# Designing a nanobody against a UvrD-like helicase domain

The target is a UvrD-like helicase C-terminal domain-containing protein from Actinomycetes, and the sequence used may be just one domain of it. The site considered here is a surface of loops, strands and helices that mixes hydrophobic, small polar and acidic residues.

Target sequence: MAEAEPVIRAALPDANVPTSIRSTGVPVVHESVSELDSILDAWLAAHNEGIACVIGDPMFQSRPRVRSLTPELSKGLEFDLVVLIDPETFGTGIEGAVDRYVAMTRATQRLVILTSS

Starting nanobody (VHH): EVQLVESGGGLVQPGGSLRLSCAASGRTDDIKYMGWYRQAPGKGRELVAGINAGGTRPGYADSVKGRFTISRDNAKNTLYLQMNSLRPEDTAVYYCAFAKSRARAIYEEGYDYWGQGTLVTVSS

The two are predicted to dock like this:
Amino acid sequence: MAEAEPVIRAALPDANVPTSIRSTGVPVVHESVSELDSILDAWLAAHNEGIACVIGDPMFQSRPRVRSLTPELSKGLEFDLVVLIDPETFGTGIEGAVDRYVAMTRATQRLVILTSS
Amino acid sequence: EVQLVESGGGLVQPGGSLRLSCAASGRTDDIKYMGWYRQAPGKGRELVAGINAGGTRPGYADSVKGRFTISRDNAKNTLYLQMNSLRPEDTAVYYCAFAKSRARAIYEEGYDYWGQGTLVTVSS
Repeated sequence: MAEAEPVIRAALPDANVPTSIRSTGVPVVHESVSELDSILDAWLAAHNEGIACVIGDPMFQSRPRVRSLTPELSKGLEFDLVVLIDPETFGTGIEGAVDRYVAMTRATQRLVILTSS
Repeated sequence: EVQLVESGGGLVQPGGSLRLSCAASGRTDDIKYMGWYRQAPGKGRELVAGINAGGTRPGYADSVKGRFTISRDNAKNTLYLQMNSLRPEDTAVYYCAFAKSRARAIYEEGYDYWGQGTLVTVSS
């Protein structure tokens, strides 16, 4: 959640970022995109219920308990784990910032940000 | 204002290879994802390979995994698709497509620029 606030403020003129996003307490983890499968496998093994969502990997195929969605299609949904792939590549300007914000706020337990190296 | 031109299609025997090229012109600095789609006769378009702008995370449809390789040459502003071990079911018009948003590139409507297509025919 802290990762989303600076981007939103820069992209939204005169808008205040809601403090409830900062206060959710959802842990944010940063890793390499190479860790995607191991992170999902570990999370699925540690949790026998709950749904994960991967956002930002167009070739990722949904599987049981793991969805692959756009930020737009994730709107209004919540997931126990959200994994964002290279969120800097979601686009530039306000449209990209809104996409990053929507995607980041879908997580209820953990947000993982993966970057390519 | 980005224009994409595919080349490299043609007739090839099963088991053969072709390399498709997609030359991009115009400003591509805001492109975040690039892909190759194909459309077989009577079928819809399908994304067969995609890659991020940095060229470090290629991905493939199951039907082409291990046979096709996507790559980008940033110096030439060109996207490639190396197609090996070609099969008759790979016969299609192949299109390259560029997207400004990686997150939206799951669906063909999320791509901002498209080439005209190049025909690949795999036949003995």

All structures and effects on binding are computed estimates, with no experimental test behind them. Numbering is sequential along each chain and follows no antibody scheme. Each round makes substitutions in the reference, meaning the best design so far, and is judged against it.

## Round 1: Y33->G

Y33->G in CDR1 is predicted to be deleterious. It removes an aromatic ring and frees the backbone, but neither the starting nanobody nor this variant docks reliably, so contacts cannot explain the result.

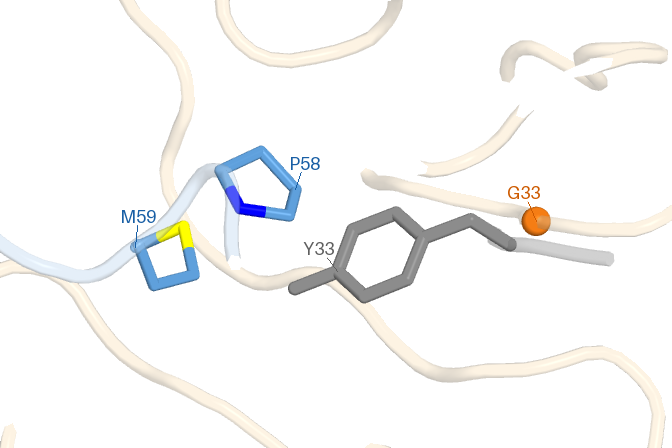
Y33->G near target P58 and M59, with the old side chain in gray, the new one in orange and target residues in blue. The close-ups each come from a single predicted structure, whose polar contacts are dashed; the description keeps to bonds found in a majority of the models.

## Round 2: T56->V + R102->Y + I106->M

Combining T56->V in CDR2 with R102->Y + I106->M in CDR3 is computed to be unfavorable. The binder loses a positive charge and still has no settled position on the target. No single substitution can be blamed.

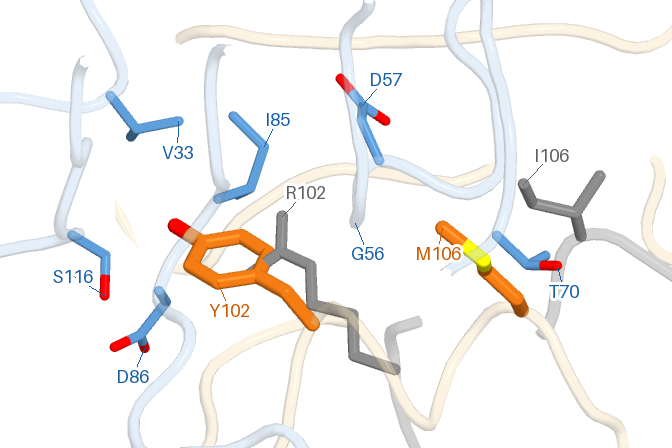
R102->Y + I106->M with target V33, G56, D57, T70, I85, D86 and S116.

## Round 3: R104->I

R104->I in CDR3 is predicted to be deleterious. A branched hydrocarbon replaces a positive side chain that may suit this acidic target, though without a dependable pose that is only a guess.

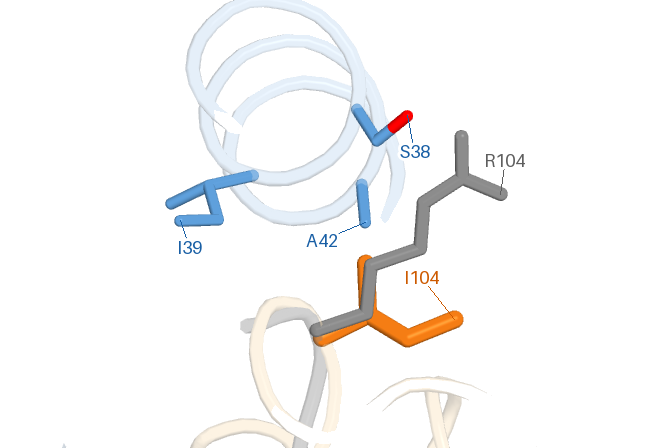
R104->I near target S38, I39 and A42, with the old binder laid onto the new pose.

## Round 4: Y33->R + T56->R + Y107->W

Y33->R + T56->R + Y107->W, one substitution in each CDR, is computed to be unfavorable. Extra positive charge and a larger ring leave the docking uncertain, and the starting sequence remains the reference.

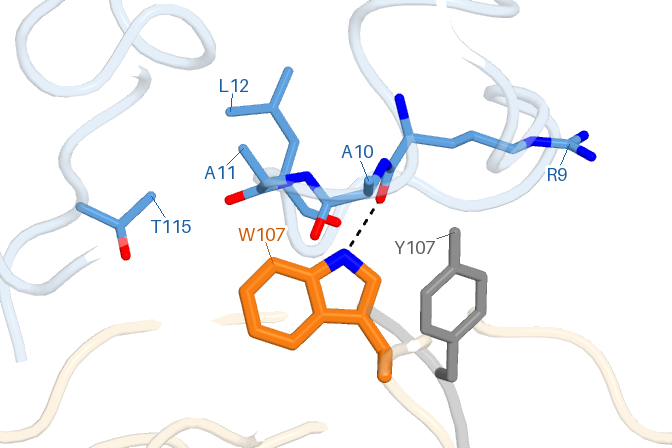
Y107->W near target R9, A10, A11, L12 and T115, with the old binder laid onto the new pose.

## Round 5: R57->Y

With R57->Y in CDR2, the modelled interface improves greatly. A well-defined complex appears, in which binder Y57 rests against target V33, D57, I85 and S116 and hydrogen-bonds to target D57.

Tyrosine probably fits because this patch is chemically mixed: the ring can cover valine and isoleucine while the hydroxyl offers a partner for aspartate. Arginine could also pair with an acid, but is less suited to the hydrophobic part. This variant becomes the reference.

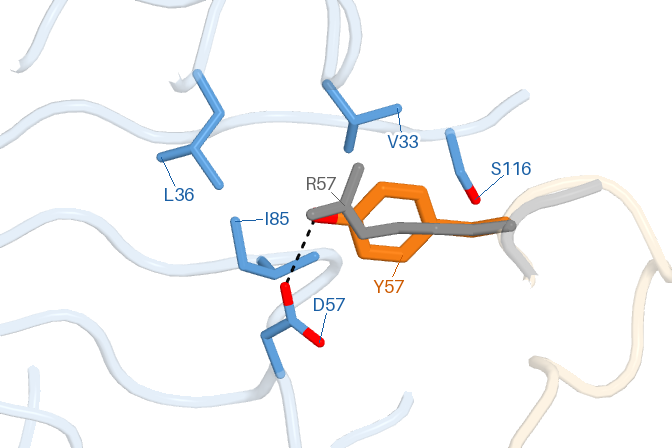
R57->Y among target V33, L36, D57, I85 and S116.

## Round 6: Y33->W + T56->D + R102->W

Y33->W + T56->D + R102->W is predicted to be strongly deleterious. In the reference, binder Y33 lies against target P58, and binder T56 hydrogen-bonds to target S116. Binder R102 forms a salt bridge with target D86 and hydrogen-bonds to the backbone of target G56 and T89.

The variant no longer docks convincingly. A rigid indole may fit poorly where the flexible arginine sits, but this round cannot separate the three substitutions.

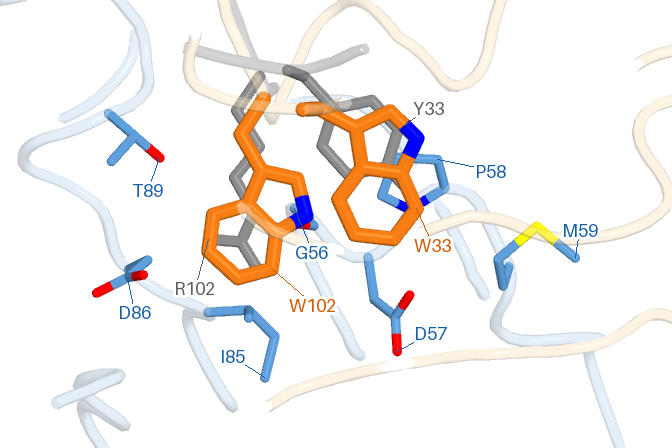
R102->W + Y33->W with target G56, D57, P58, M59, I85, D86 and T89.

## Round 7: G59->S + A103->G + A105->P

Under G59->S + A103->G + A105->P, the modelled interface deteriorates sharply. Beforehand, binder G59 in CDR2 grazes target M59, while in CDR3, A103 sits against target P71 and F90 and A105 against target P58. Afterwards there is no reliable pose.

Glycine removes a packing methyl group and proline restricts the backbone, so a change in CDR3 shape is plausible, although the serine could also contribute.

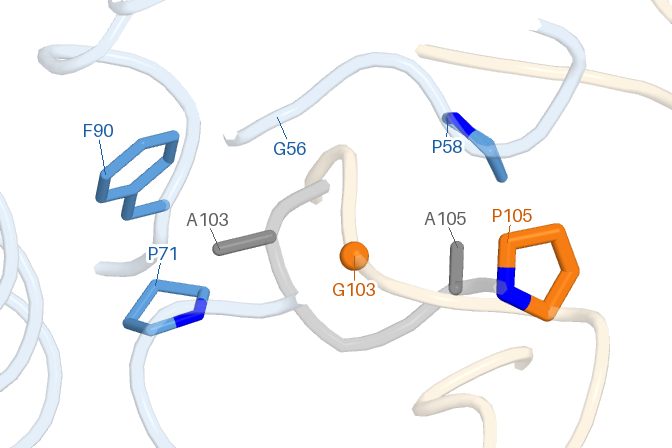
A103->G + A105->P beside target G56, P58, P71 and F90.

## Round 8: T56->D + I106->Y + Y107->E

T56->D + I106->Y + Y107->E is predicted to be beneficial. Binder Y106 keeps the isoleucine's contacts with target P58, L69 and T70, extends to target G56 and D57, and hydrogen-bonds to the target backbone at G56, D57 and L69. Binder D56 trades the threonine's bond to target S116 for bonds to the side chain and backbone of target S117. Binder R102 also gains packing against target G56.

There are losses too. Binder E107 has no lasting contact where the tyrosine covered target T70 and L73, and binder A105 eases away from target P58. The new hydrogen bonds probably outweigh this, though the gain cannot be assigned to one substitution. All three are carried into the new reference.

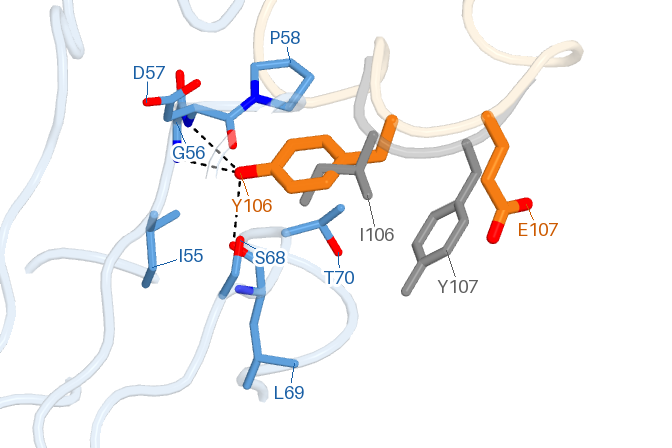
I106->Y + Y107->E with target I55 to P58 and S68 to T70.

## Round 9: G50->N + D56->S + Y106->W

G50->N + D56->S + Y106->W is computed to be highly unfavorable. In the reference, binder G50 in CDR2 only brushes target M59, while binder D56 and Y106 supply the hydrogen bonds just described. The variant cannot be placed with confidence.

Tryptophan is bulkier than tyrosine and lacks its hydroxyl, serine is shorter than aspartate, and asparagine needs more room than glycine. Any of these could be responsible.

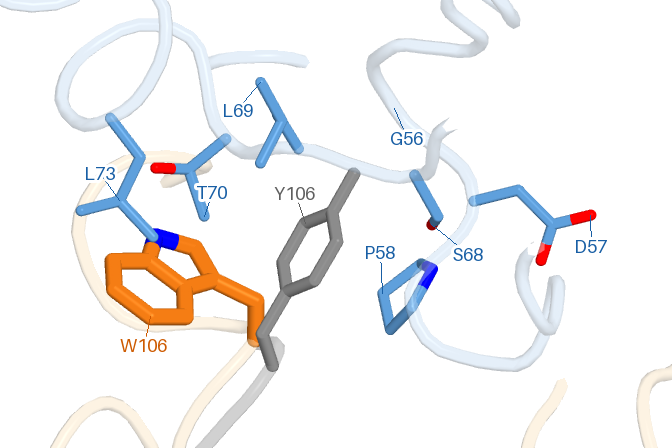
Y106->W near target G56 to P58, S68 to T70 and L73, with the variant laid onto the earlier design's pose.

## Round 10: Y33->W

On its own, Y33->W is predicted to be roughly neutral. Either ring lies against target P58, and the larger one finds no additional partner, so the reference keeps tyrosine. Since T56->D is also tolerated, suspicion for round 6 falls on R102->W, although the surrounding sequences differ.

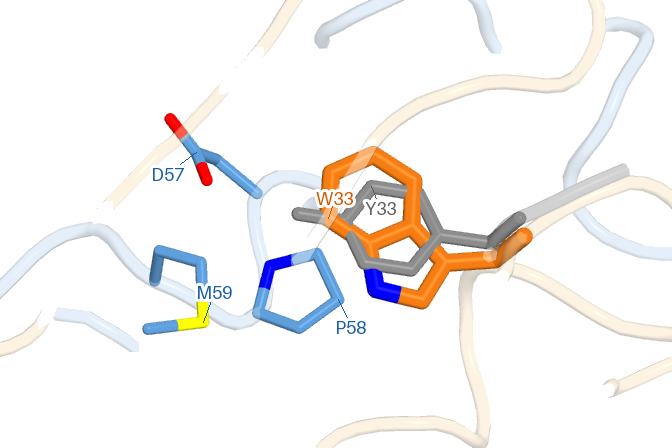
Y33->W beside target D57, P58 and M59.

## Round 11: Y33->M + D56->S + Y57->D

With Y33->M + D56->S + Y57->D, the modelled interface deteriorates severely. Binder M33 hardly reaches target P58, and binder S56 loses target S117, only skimming S116. The binder's new D57 touches target S116 but gives up the tyrosine's contacts with target V33, D57 and I85, and sits close to the negative charge of target D86.

Binder R102 also shifts, losing packing against target G56 and D86 and forming a salt bridge with target D57. Lost hydrophobic cover and charge repulsion at binder position 57 are likely contributors, though neither is isolated here.

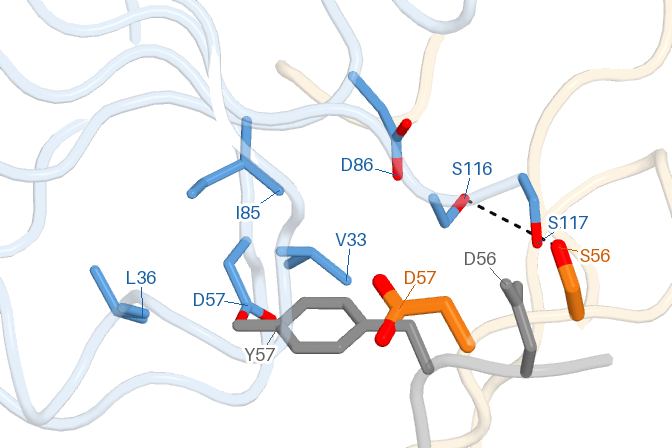
Y57->D + D56->S with target V33, L36, D57, I85, D86, S116 and S117.

## Round 12: R102->L

R102->L is computed to be about neutral. Leucine loses the salt bridge to target D86 and the hydrogen bond to target G56, but nestles against target G56, P58, T89 and F90. The backbone-to-backbone bond with target T89 survives.

Hydrophobic packing apparently compensates for the polar contacts, so this position need not be charged. The reference retains arginine.

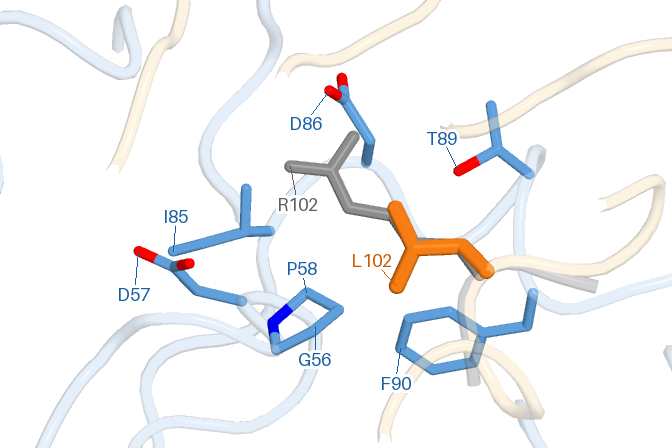
R102->L among target G56, D57, P58, I85, D86, T89 and F90.

## Round 13: D56->Y

D56->Y is predicted to be deleterious. The ring still touches target S117, but the hydrogen bonds to it disappear, and binder R102 loses its salt bridge with target D86. Gains elsewhere, including a bond from binder N52 to target D86, do not make up the difference.

A compact hydrogen-bond acceptor seems to suit this polar end of the target chain better than a large ring.

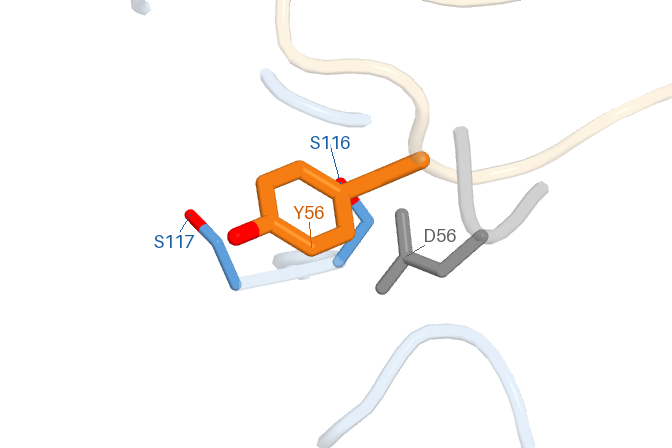
D56->Y beside target S116 and S117.

## Round 14: D56->G + R104->K + A105->V

D56->G + R104->K + A105->V is computed to be strongly unfavorable. Binder K104 keeps the arginine's salt bridge to target D99 and adds one to target E95, and binder V105 makes firmer contact with target P58. Binder G56, however, loses target S117, while binder R102 moves from target D86 toward I85 and binder N52 bonds to target D86.

The losses echo round 13, which points toward binder position 56, but the contacts do not fully explain so large a drop.

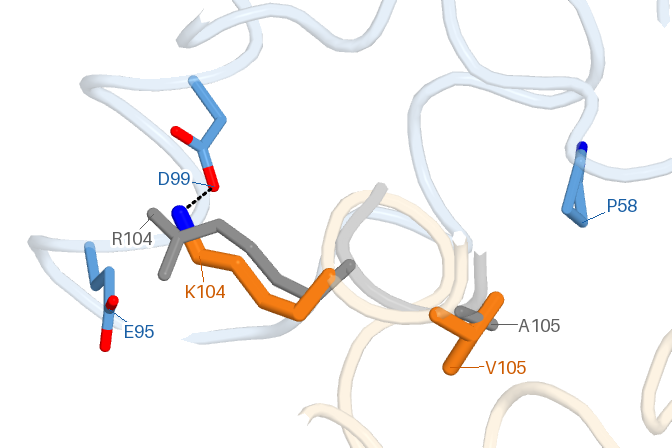
R104->K + A105->V with target P58, E95 and D99.

## Round 15: Y106->H

With Y106->H, the modelled interface deteriorates. Histidine preserves most of the packing and the bond to the backbone of target D57, and binder A105 regains its contact with target P58. The bonds to target G56 and L69 are lost, along with packing against L69.

This single substitution suggests that tyrosine's reach and hydroxyl matter beyond simply having a ring here.

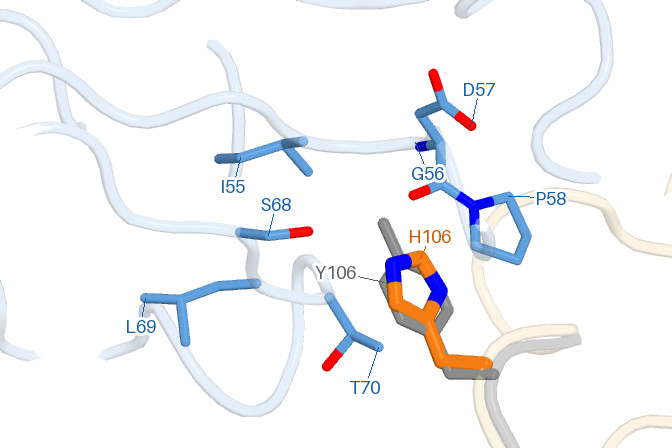
Y106->H with target I55 to P58 and S68 to T70.

## The final design

The best design overall is the round 8 reference, carrying T56->D + R57->Y + I106->Y + Y107->E. It is predicted to be far better than the start, and its interface is modelled with confidence.

Final sequence: EVQLVESGGGLVQPGGSLRLSCAASGRTDDIKYMGWYRQAPGKGRELVAGINAGGDYPGYADSVKGRFTISRDNAKNTLYLQMNSLRPEDTAVYYCAFAKSRARAYEEEGYDYWGQGTLVTVSS

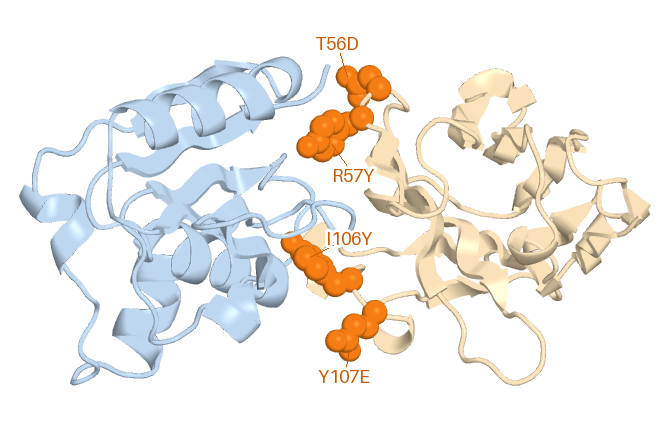
The whole final complex, with the target in pale blue, the binder in pale orange and side chains that differ from the start as orange spheres.

## What this target wants from a binder

The predictions favor tyrosines that both pack and hydrogen-bond. The clearest case is binder Y57, which covers target V33 and I85 and bonds to target D57. Binder Y106 plays a similar part, reaching the target backbone at G56, D57 and L69. At binder position 56, they favor a compact acceptor such as aspartate facing target S117.

Binder position 33 accepts tyrosine or tryptophan against target P58, and position 102 accepts arginine or leucine, both keeping the backbone bond to target T89. Binder A103 against target P71 and F90, and binder R104 paired with target D99, look worth keeping, though neither is tested alone in the docked complex.

The predictions argue against histidine at binder position 106 and tyrosine at 56. Less directly, from combined substitutions, they also disfavor an acid at 57, glycine or serine at 56, tryptophan at 102 or 106, and glycine at 103 together with proline at 105.